The target is a transcriptional regulator with an XRE-family HTH domain, from Rhodobacterales.

Target sequence: MLHRKLKEARLGAGLTMEAAAEKLSLTQSTISRIEAGDTGVTSQRLVDLASAYGVSPSALLDGSVVRSMSETDLDRLGMVIEFVEASLADAKPRPQPSQIKDVVVTIFKQETAIAWETGASFDPSRYQDLVALLFKQKGQAR

Starting minibinder sequence: SRELERYILNIPRQLKRIAEAKVAAAGGDKKEDARIRQNLKYQVHVFPILAAGDENADVDAVIRAV

A model of the two together, with the target as the first chain:
């Protein structure tokens, strides 16, 4: 939840609610309501809070954003799955299903953050060397 | 153990070596150099998560250390 992440960020910055309110030109009551989840946070206020607490807005959103996956997110996931599956063709022994899942999920999370922050689309070439090394068959040159 | 430590450290070193070879092959193309180095950062960031579950690794520090 975003409101919990905001409280954690304030505490991590070593600020009381009063000090945070002063820094942001807000009231302590407003900080309290935001942290309780009693009021919404605009995009501009999120940016201001993140700056005051010394964190990025994306760090606040990673653990607190509850949204459905867009069609663009699903397309990106599909592209990651396809890339990882293609990379398995040369893997011997075949990685465990949990390892394959971890690679897919981790690449997807990073590419989602990249797309959100920069607008860049998934580029599998970013990971070709990493995945080749991770799936390298013991005793074979790659 | 020493085998696990060697494995964990060896992959980032290989990634950096591969990236440096690609930069040399690019022949001073600054756009390609920047792209290769950024891709190295993405790869190094993903590796600690996969190997040790460390989502907060300092990617630049890892690259400097290897």
């Amino acid at each position: 939840m975003l409101h919990r992440k905001l409280k954690e960020a304030r505490l991590g910055a070593g600020l009381t609610m009063e000090a945070a309110a002063e820094k942001l030109s807000l009231t302590q009551s407003t900080i309290s309501r935001i942290e309780a989840g009693d009021t919404g946070v605009t995009s501009q206020r999120l940016v201001d809070l993140a700056s005051a607490y010394g964190v990025s807005p994306s760090a606040l959103l990673d653990g607190s954003v509850v949204r459905s996956m867009s069609e663009t997110d699903l397309d990106r996931l599909g592209m990651v799955i396809e890339f990882v599956e293609a990379s398995l063709a040369d893997a011997k022994p075949r990685p465990q299903p949990s390892q394959i899942k971890d690679v897919v999920v981790t690449i997807f999370k990073q590419e989602t953050a990249i797309a959100w922050e920069t607008g860049a689309s998934f580029d599998p070439s970013r990971y070709q060397d990493l995945v080749a090394l991770l799936f390298k068959q013991k005793g074979q040159a790659r | 153990s020493r085998e696990l430590e060697r494995y964990i450290l060896n992959i980032p070193r290989q990634l950096k070596r591969i990236a440096e070879a690609k930069v040399a092959a690019a022949g001073g193309d600054k756009k390609e150099d920047a792209r290769i180095r950024q891709n190295l950062k993405y790869q190094v960031h993903v590796f600690p998560i996969l190997a040790a579950g460390d989502e907060n690794a300092d990617v630049d520090a890892v690259i400097r250390a290897v």

None of these binders was made or tested in a lab; their structures and binding effects are all predictions.

## Design 1: Leu15→Tyr/Lys22→Glu

Leu15→Tyr/Lys22→Glu, in the binder's first helix, was expected to hurt. Leu15 had rested against the target's Asp129, Leu130 and Leu133, while Lys22 formed a salt bridge with Asp129. The variant could not be placed reliably on the target. Glutamate may have repelled Asp129, though the bulkier tyrosine could also have been responsible.

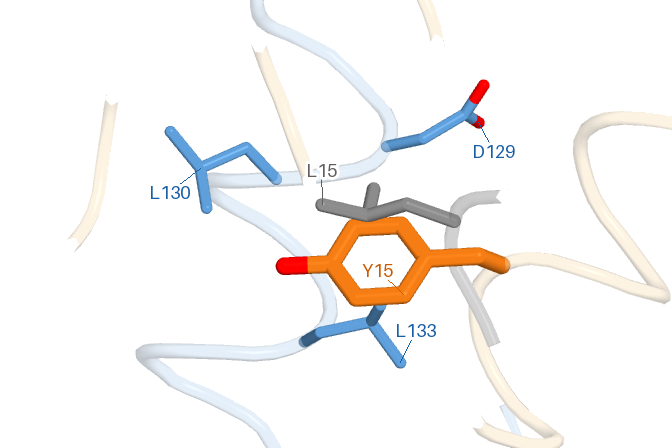
Leu15→Tyr overlaid on the earlier pose, with the old side chain gray, the new one orange, and target residues Asp129, Leu130 and Leu133 blue. These views use one predicted model apiece and draw its polar contacts as dashes; the discussion ignores those that don't recur across predictions.

## Design 2: Gln43→Arg

The calculation disfavored Gln43→Arg, in the second helix. Glutamine had nestled among the target's Arg126, Tyr127 and Leu130, hydrogen bonding to the backbones of Arg126 and Leu130. No dependable binding mode emerged with arginine, whose length and positive charge may fit poorly beside Arg126.

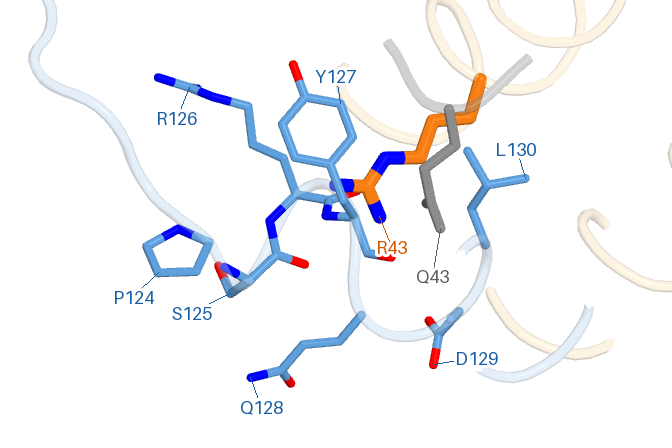
Gln43→Arg overlaid on the earlier pose, beside target residues Pro124 through Leu130.

## Design 3: Ala24→Lys

Ala24→Lys was predicted to be roughly neutral, and the starting sequence remained the best design so far. This first-helix alanine had no consistent contact with the target, which may explain the indifference, although the variant's placement was uncertain.

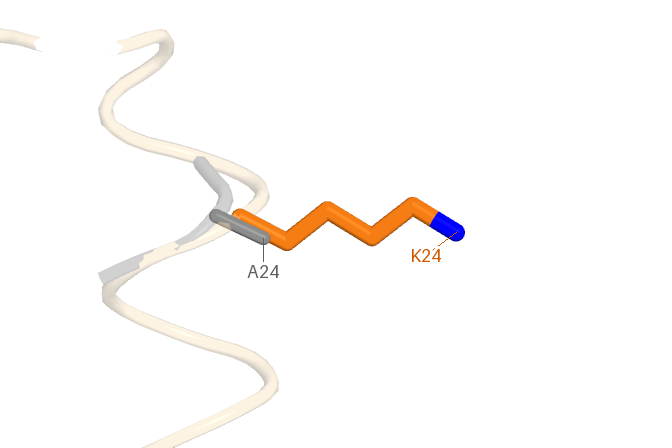
Ala24→Lys, with no target residue near enough to show.

## Design 4: Asn10→Ser

Asn10→Ser was expected to help and was carried forward. Neither side chain at this first-helix position engaged the target steadily. Elsewhere, binder Arg35 gained a hydrogen bond to target Ser125, binder Leu50 traded target Asp102 for Leu134, and binder Gln43 lost its bond to the target's Arg126 backbone. Any benefit was probably indirect.

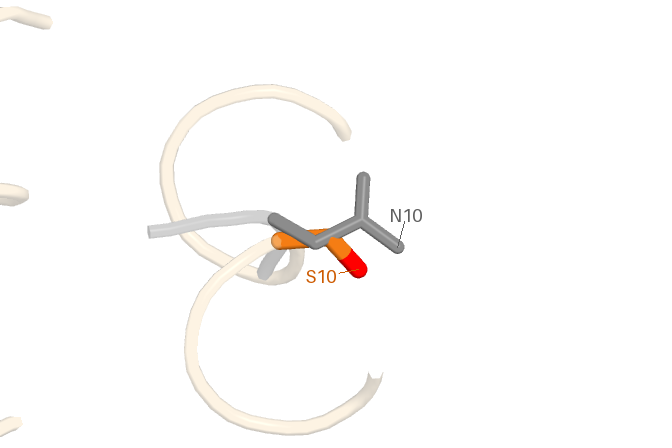
Asn10→Ser, with no target residue close by.

## Design 5: His45→Arg

Added to the Ser10 design, His45→Arg was disfavored. The histidine, on the second helix, had only grazed the target's Gln110, and the arginine variant had no trustworthy pose. So faint a contact did not explain the result.

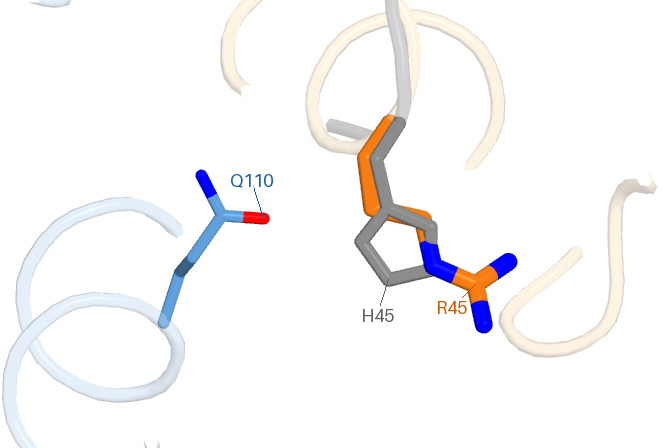
His45→Arg beside target Gln110.

## Design 6: Phe47→Leu

Phe47→Leu was expected to hurt. The second-helix phenylalanine had leaned on the target's Leu130, and the new contacts could not be established. Leucine is also hydrophobic, so the ring's size or flat shape may have mattered here.

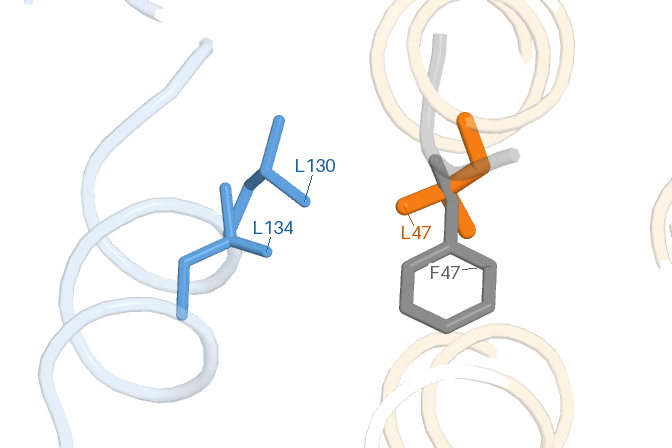
Phe47→Leu with target Leu130 and Leu134.

## Design 7: Pro12→Thr

Pro12→Thr, in the first helix, was disfavored relative to the best design so far. The proline had no lasting contact with the target, and the variant's position was unresolved, so the contacts offered no explanation.

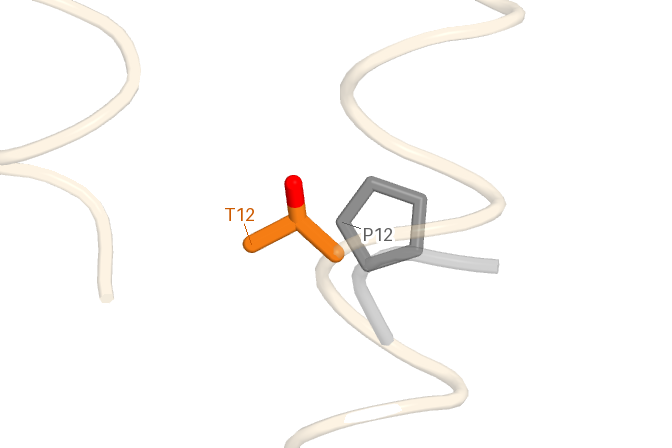
Pro12→Thr, with no target residue within drawing range.

## Design 8: Gln43→Ala/Val46→Lys

The calculation strongly disfavored Gln43→Ala/Val46→Lys. Gln43 had touched the target's Arg126, Tyr127 and Leu130 and bonded to the Leu130 backbone, while Val46, a helical turn away, sat against target Thr106 and Gln110. No convincing complex emerged. Alanine cannot make glutamine's side-chain hydrogen bond, and lysine puts a long, charged chain where a compact, nonpolar one had been. Either could have been costly.

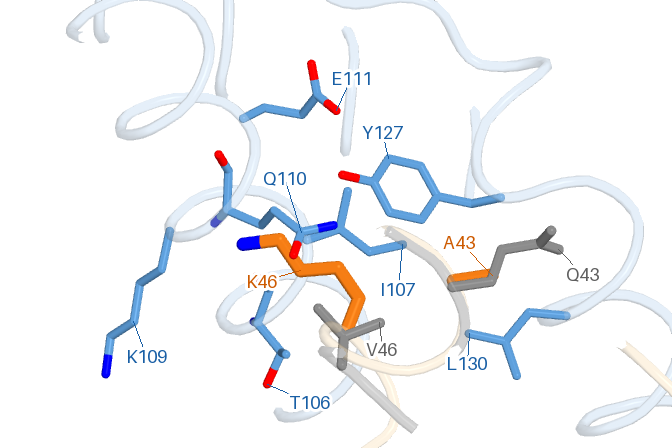
Gln43→Ala/Val46→Lys overlaid on the earlier pose, with target residues including Thr106, Gln110, Tyr127 and Leu130.

## Design 9: Leu50→His

Leu50→His was expected to hurt. From the second helix, leucine had covered a largely nonpolar target patch of Val103, Thr106, Leu130 and Leu134. The more polar histidine kept no regular contact with the target.

Binder Gln43 gained hydrogen bonds to the target's Arg126 and Asp129 backbones, and binder His45 bonded to target Gln110, while binder Arg35 let go of target Ser125. The new bonds apparently did not make up for the lost hydrophobic packing.

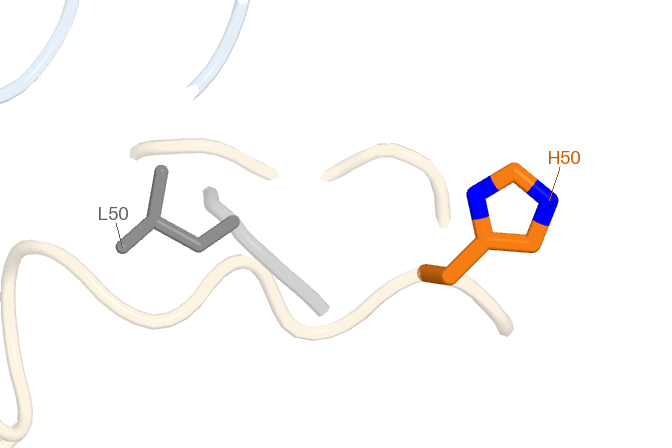
Leu50→His with the old binder overlaid on the new pose and no target residue near enough to show.

## Design 10: Tyr42→Trp/Gln43→Asp

The neighboring substitutions Tyr42→Trp/Gln43→Asp were disfavored. Tyr42 had lain against the target's Gln110, Ile114 and Arg126, with its own backbone hydrogen bonded to Gln110, and Gln43 had bonded to the target's Leu130 backbone. The variant's binding mode was unclear. Tryptophan may have been too bulky, or aspartate, shorter than glutamine and lacking its hydrogen bond donor, may have been a poor stand-in.

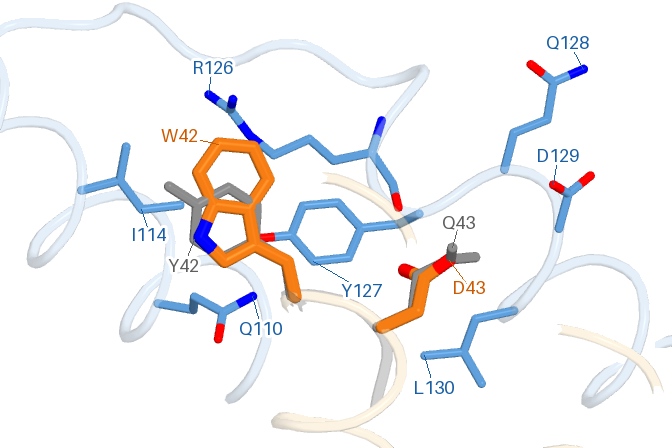
Tyr42→Trp/Gln43→Asp overlaid on the earlier pose, with target Gln110, Ile114 and Arg126 through Leu130.

## Design 11: Arg35→Lys/Leu50→Pro

Arg35→Lys/Leu50→Pro, both in the second helix, was expected to hurt. Arg35 had hydrogen bonded to target Ser125, and Leu50 had covered the patch around target Val103 and Leu134. With no reliable model of the complex, the cause remained open: lysine has less reach than arginine, while proline offers less packing surface than leucine and tends to disrupt helices.

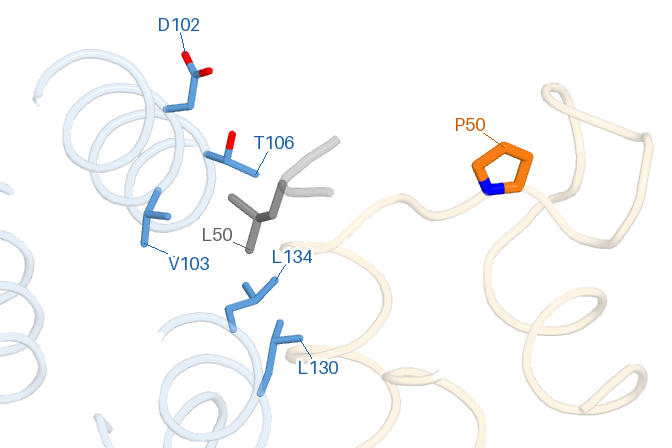
Leu50→Pro overlaid on the earlier pose, with target Asp102, Val103, Thr106, Leu130 and Leu134.

## Design 12: Ile11→Phe

Ile11→Phe was heavily disfavored. The first-helix isoleucine had fitted against the target's Leu133 and Leu134, whereas the variant found no well-defined position. Both side chains are hydrophobic, which suggests that the larger, rigid ring was a poor match in shape.

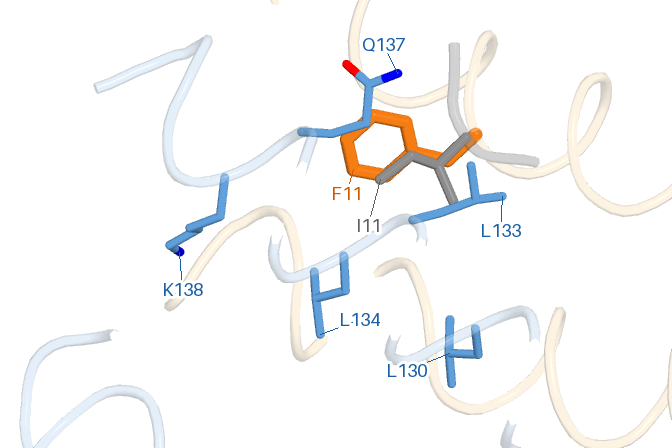
Ile11→Phe with target Leu130, Leu133, Leu134, Gln137 and Lys138.

## Design 13: Pro48→Leu

The calculation strongly favored Pro48→Leu, which joined Ser10 in the best design so far. Neither proline nor leucine made steady contact with the target. Nearby, binder Gln43 gained hydrogen bonds to the target's Arg126 and Asp129 backbones, and binder His45 bonded to target Gln110. Binder Tyr7 lost a bond to the target's Leu133 backbone, and binder Leu50 lost touch with target Leu134.

Proline lacks the backbone NH that helical hydrogen bonding requires. Replacing it may have steadied the second helix, which carried most of the interface.

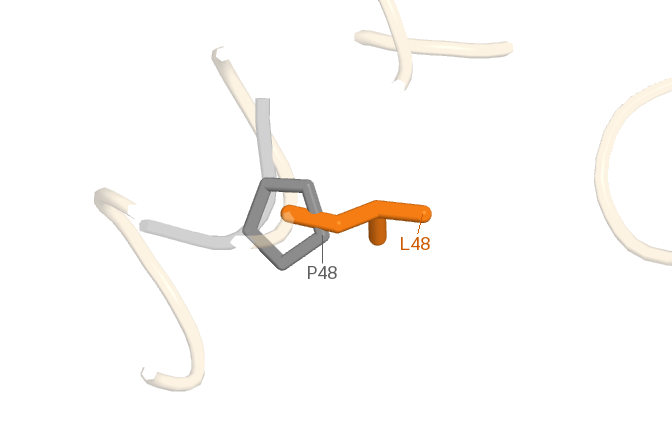
Pro48→Leu, with no target residue close enough to appear.

## Design 14: Tyr42→Leu/Ile49→Tyr

On the Ser10/Leu48 design, Tyr42→Leu/Ile49→Tyr was expected to hurt considerably. Leu42 still met the target's Arg126, but the packing against target Gln110 and Ile114 was gone, as was the hydrogen bond to Gln110. Tyr49 touched target Thr106, as isoleucine had. The binder also shifted, and its Gln43 lost the bond to the Arg126 backbone. The smaller side chain at 42 may have bridged less surface, though the added bulk at 49 could also have driven the shift.

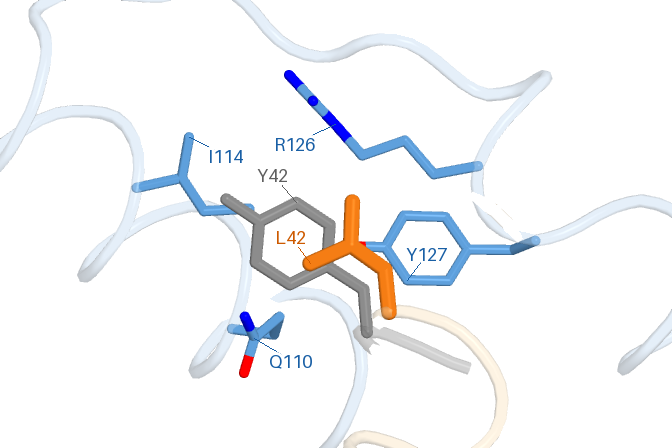
Tyr42→Leu with target Gln110, Ile114, Arg126 and Tyr127.

## Design 15: Gln14→Phe/Leu50→Asn

Gln14→Phe/Leu50→Asn was strongly disfavored. Gln14, on the first helix, had contacted target Leu133, and Leu50 had rested on target Asp102, Val103 and Thr106. The new arrangement was uncertain. Polar asparagine may have suited the patch poorly, as histidine seemed to, but the phenylalanine's effect could not be separated out.

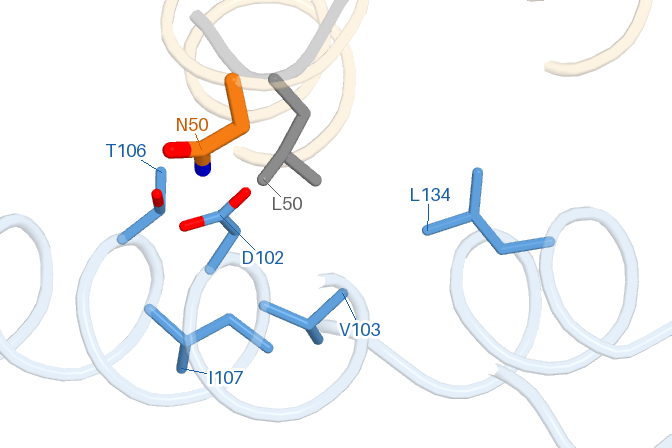
Leu50→Asn overlaid on the earlier pose, with target Asp102, Val103, Thr106, Ile107 and Leu134.

## Design 16: Leu15→Asp/Leu50→Phe

Leu15→Asp/Leu50→Phe was expected to hurt badly. Leu15 had sat against target Asp129, Leu130 and Leu133, and Leu50 against target Asp102, Val103 and Thr106. The variant yielded no credible placement. Aspartate would bring a negative charge beside an acid and nonpolar side chains, while phenylalanine might crowd the space leucine had filled.

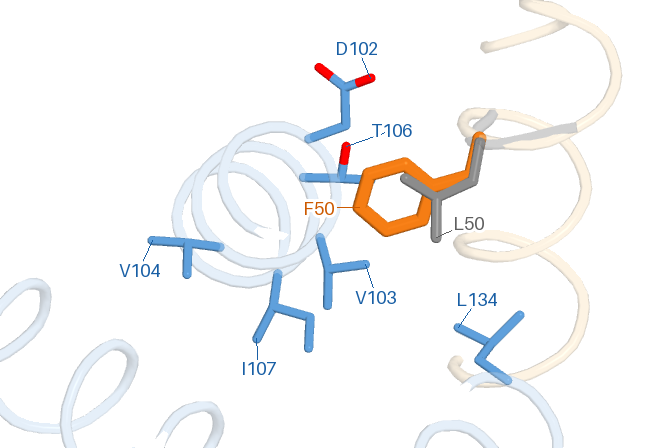
Leu50→Phe overlaid on the earlier pose, with target residues including Asp102, Val103, Thr106 and Leu134.

## Design 17: Pro12→Thr/His45→Arg

Pro12→Thr/His45→Arg was favored by the calculation, and both substitutions were kept. Position 12 still had no consistent target contact, and Arg45 merely brushed target Gln110, where histidine had made a hydrogen bond. These contacts did not account for the gain.

Each substitution had been disfavored alone, before Leu48 was present. The reversal could reflect that new background, their pairing, or both.

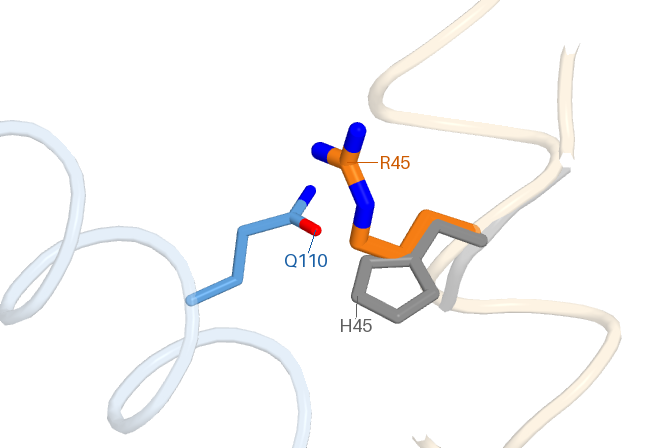
His45→Arg next to target Gln110.

## What the target wants

The best design overall carried Asn10→Ser/Pro12→Thr/His45→Arg/Pro48→Leu. It was strongly favored over the start, and its interface was predicted with confidence.

Final sequence: SRELERYILSITRQLKRIAEAKVAAAGGDKKEDARIRQNLKYQVRVFLILAAGDENADVDAVIRAV

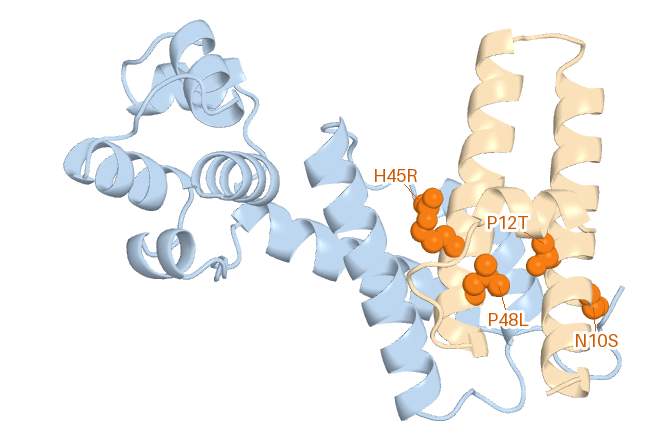
The final complex, with the target pale blue, the binder pale orange and the side chains that differ from the start as orange spheres.

The predictions favored keeping the original contact residues. On the binder's second helix, that meant aromatic Tyr42 spanning target Gln110, Ile114 and Arg126, and the neutral amide of Gln43 bonding to the target's backbone. Hydrophobic Val46, Phe47, Ile49 and Leu50 covered the target surface around Val103, Thr106, Tyr127, Leu130 and Leu134. On the first helix, Gln14 and nonpolar Leu15 met target Leu133, while Ile18 and positively charged Lys22 met target Asp129.

The calculation disfavored a large ring at binder position 11, arginine at 43, leucine at 47 and histidine at 50. It also disfavored designs that put charge at 15 or 46, reversed it at 22, or replaced Tyr42, though those changes came only in pairs. The predicted gains all came from positions outside the interface or at its edge, most clearly from replacing the proline in the main binding helix. Once such a change is in place, previously disfavored substitutions may deserve another look.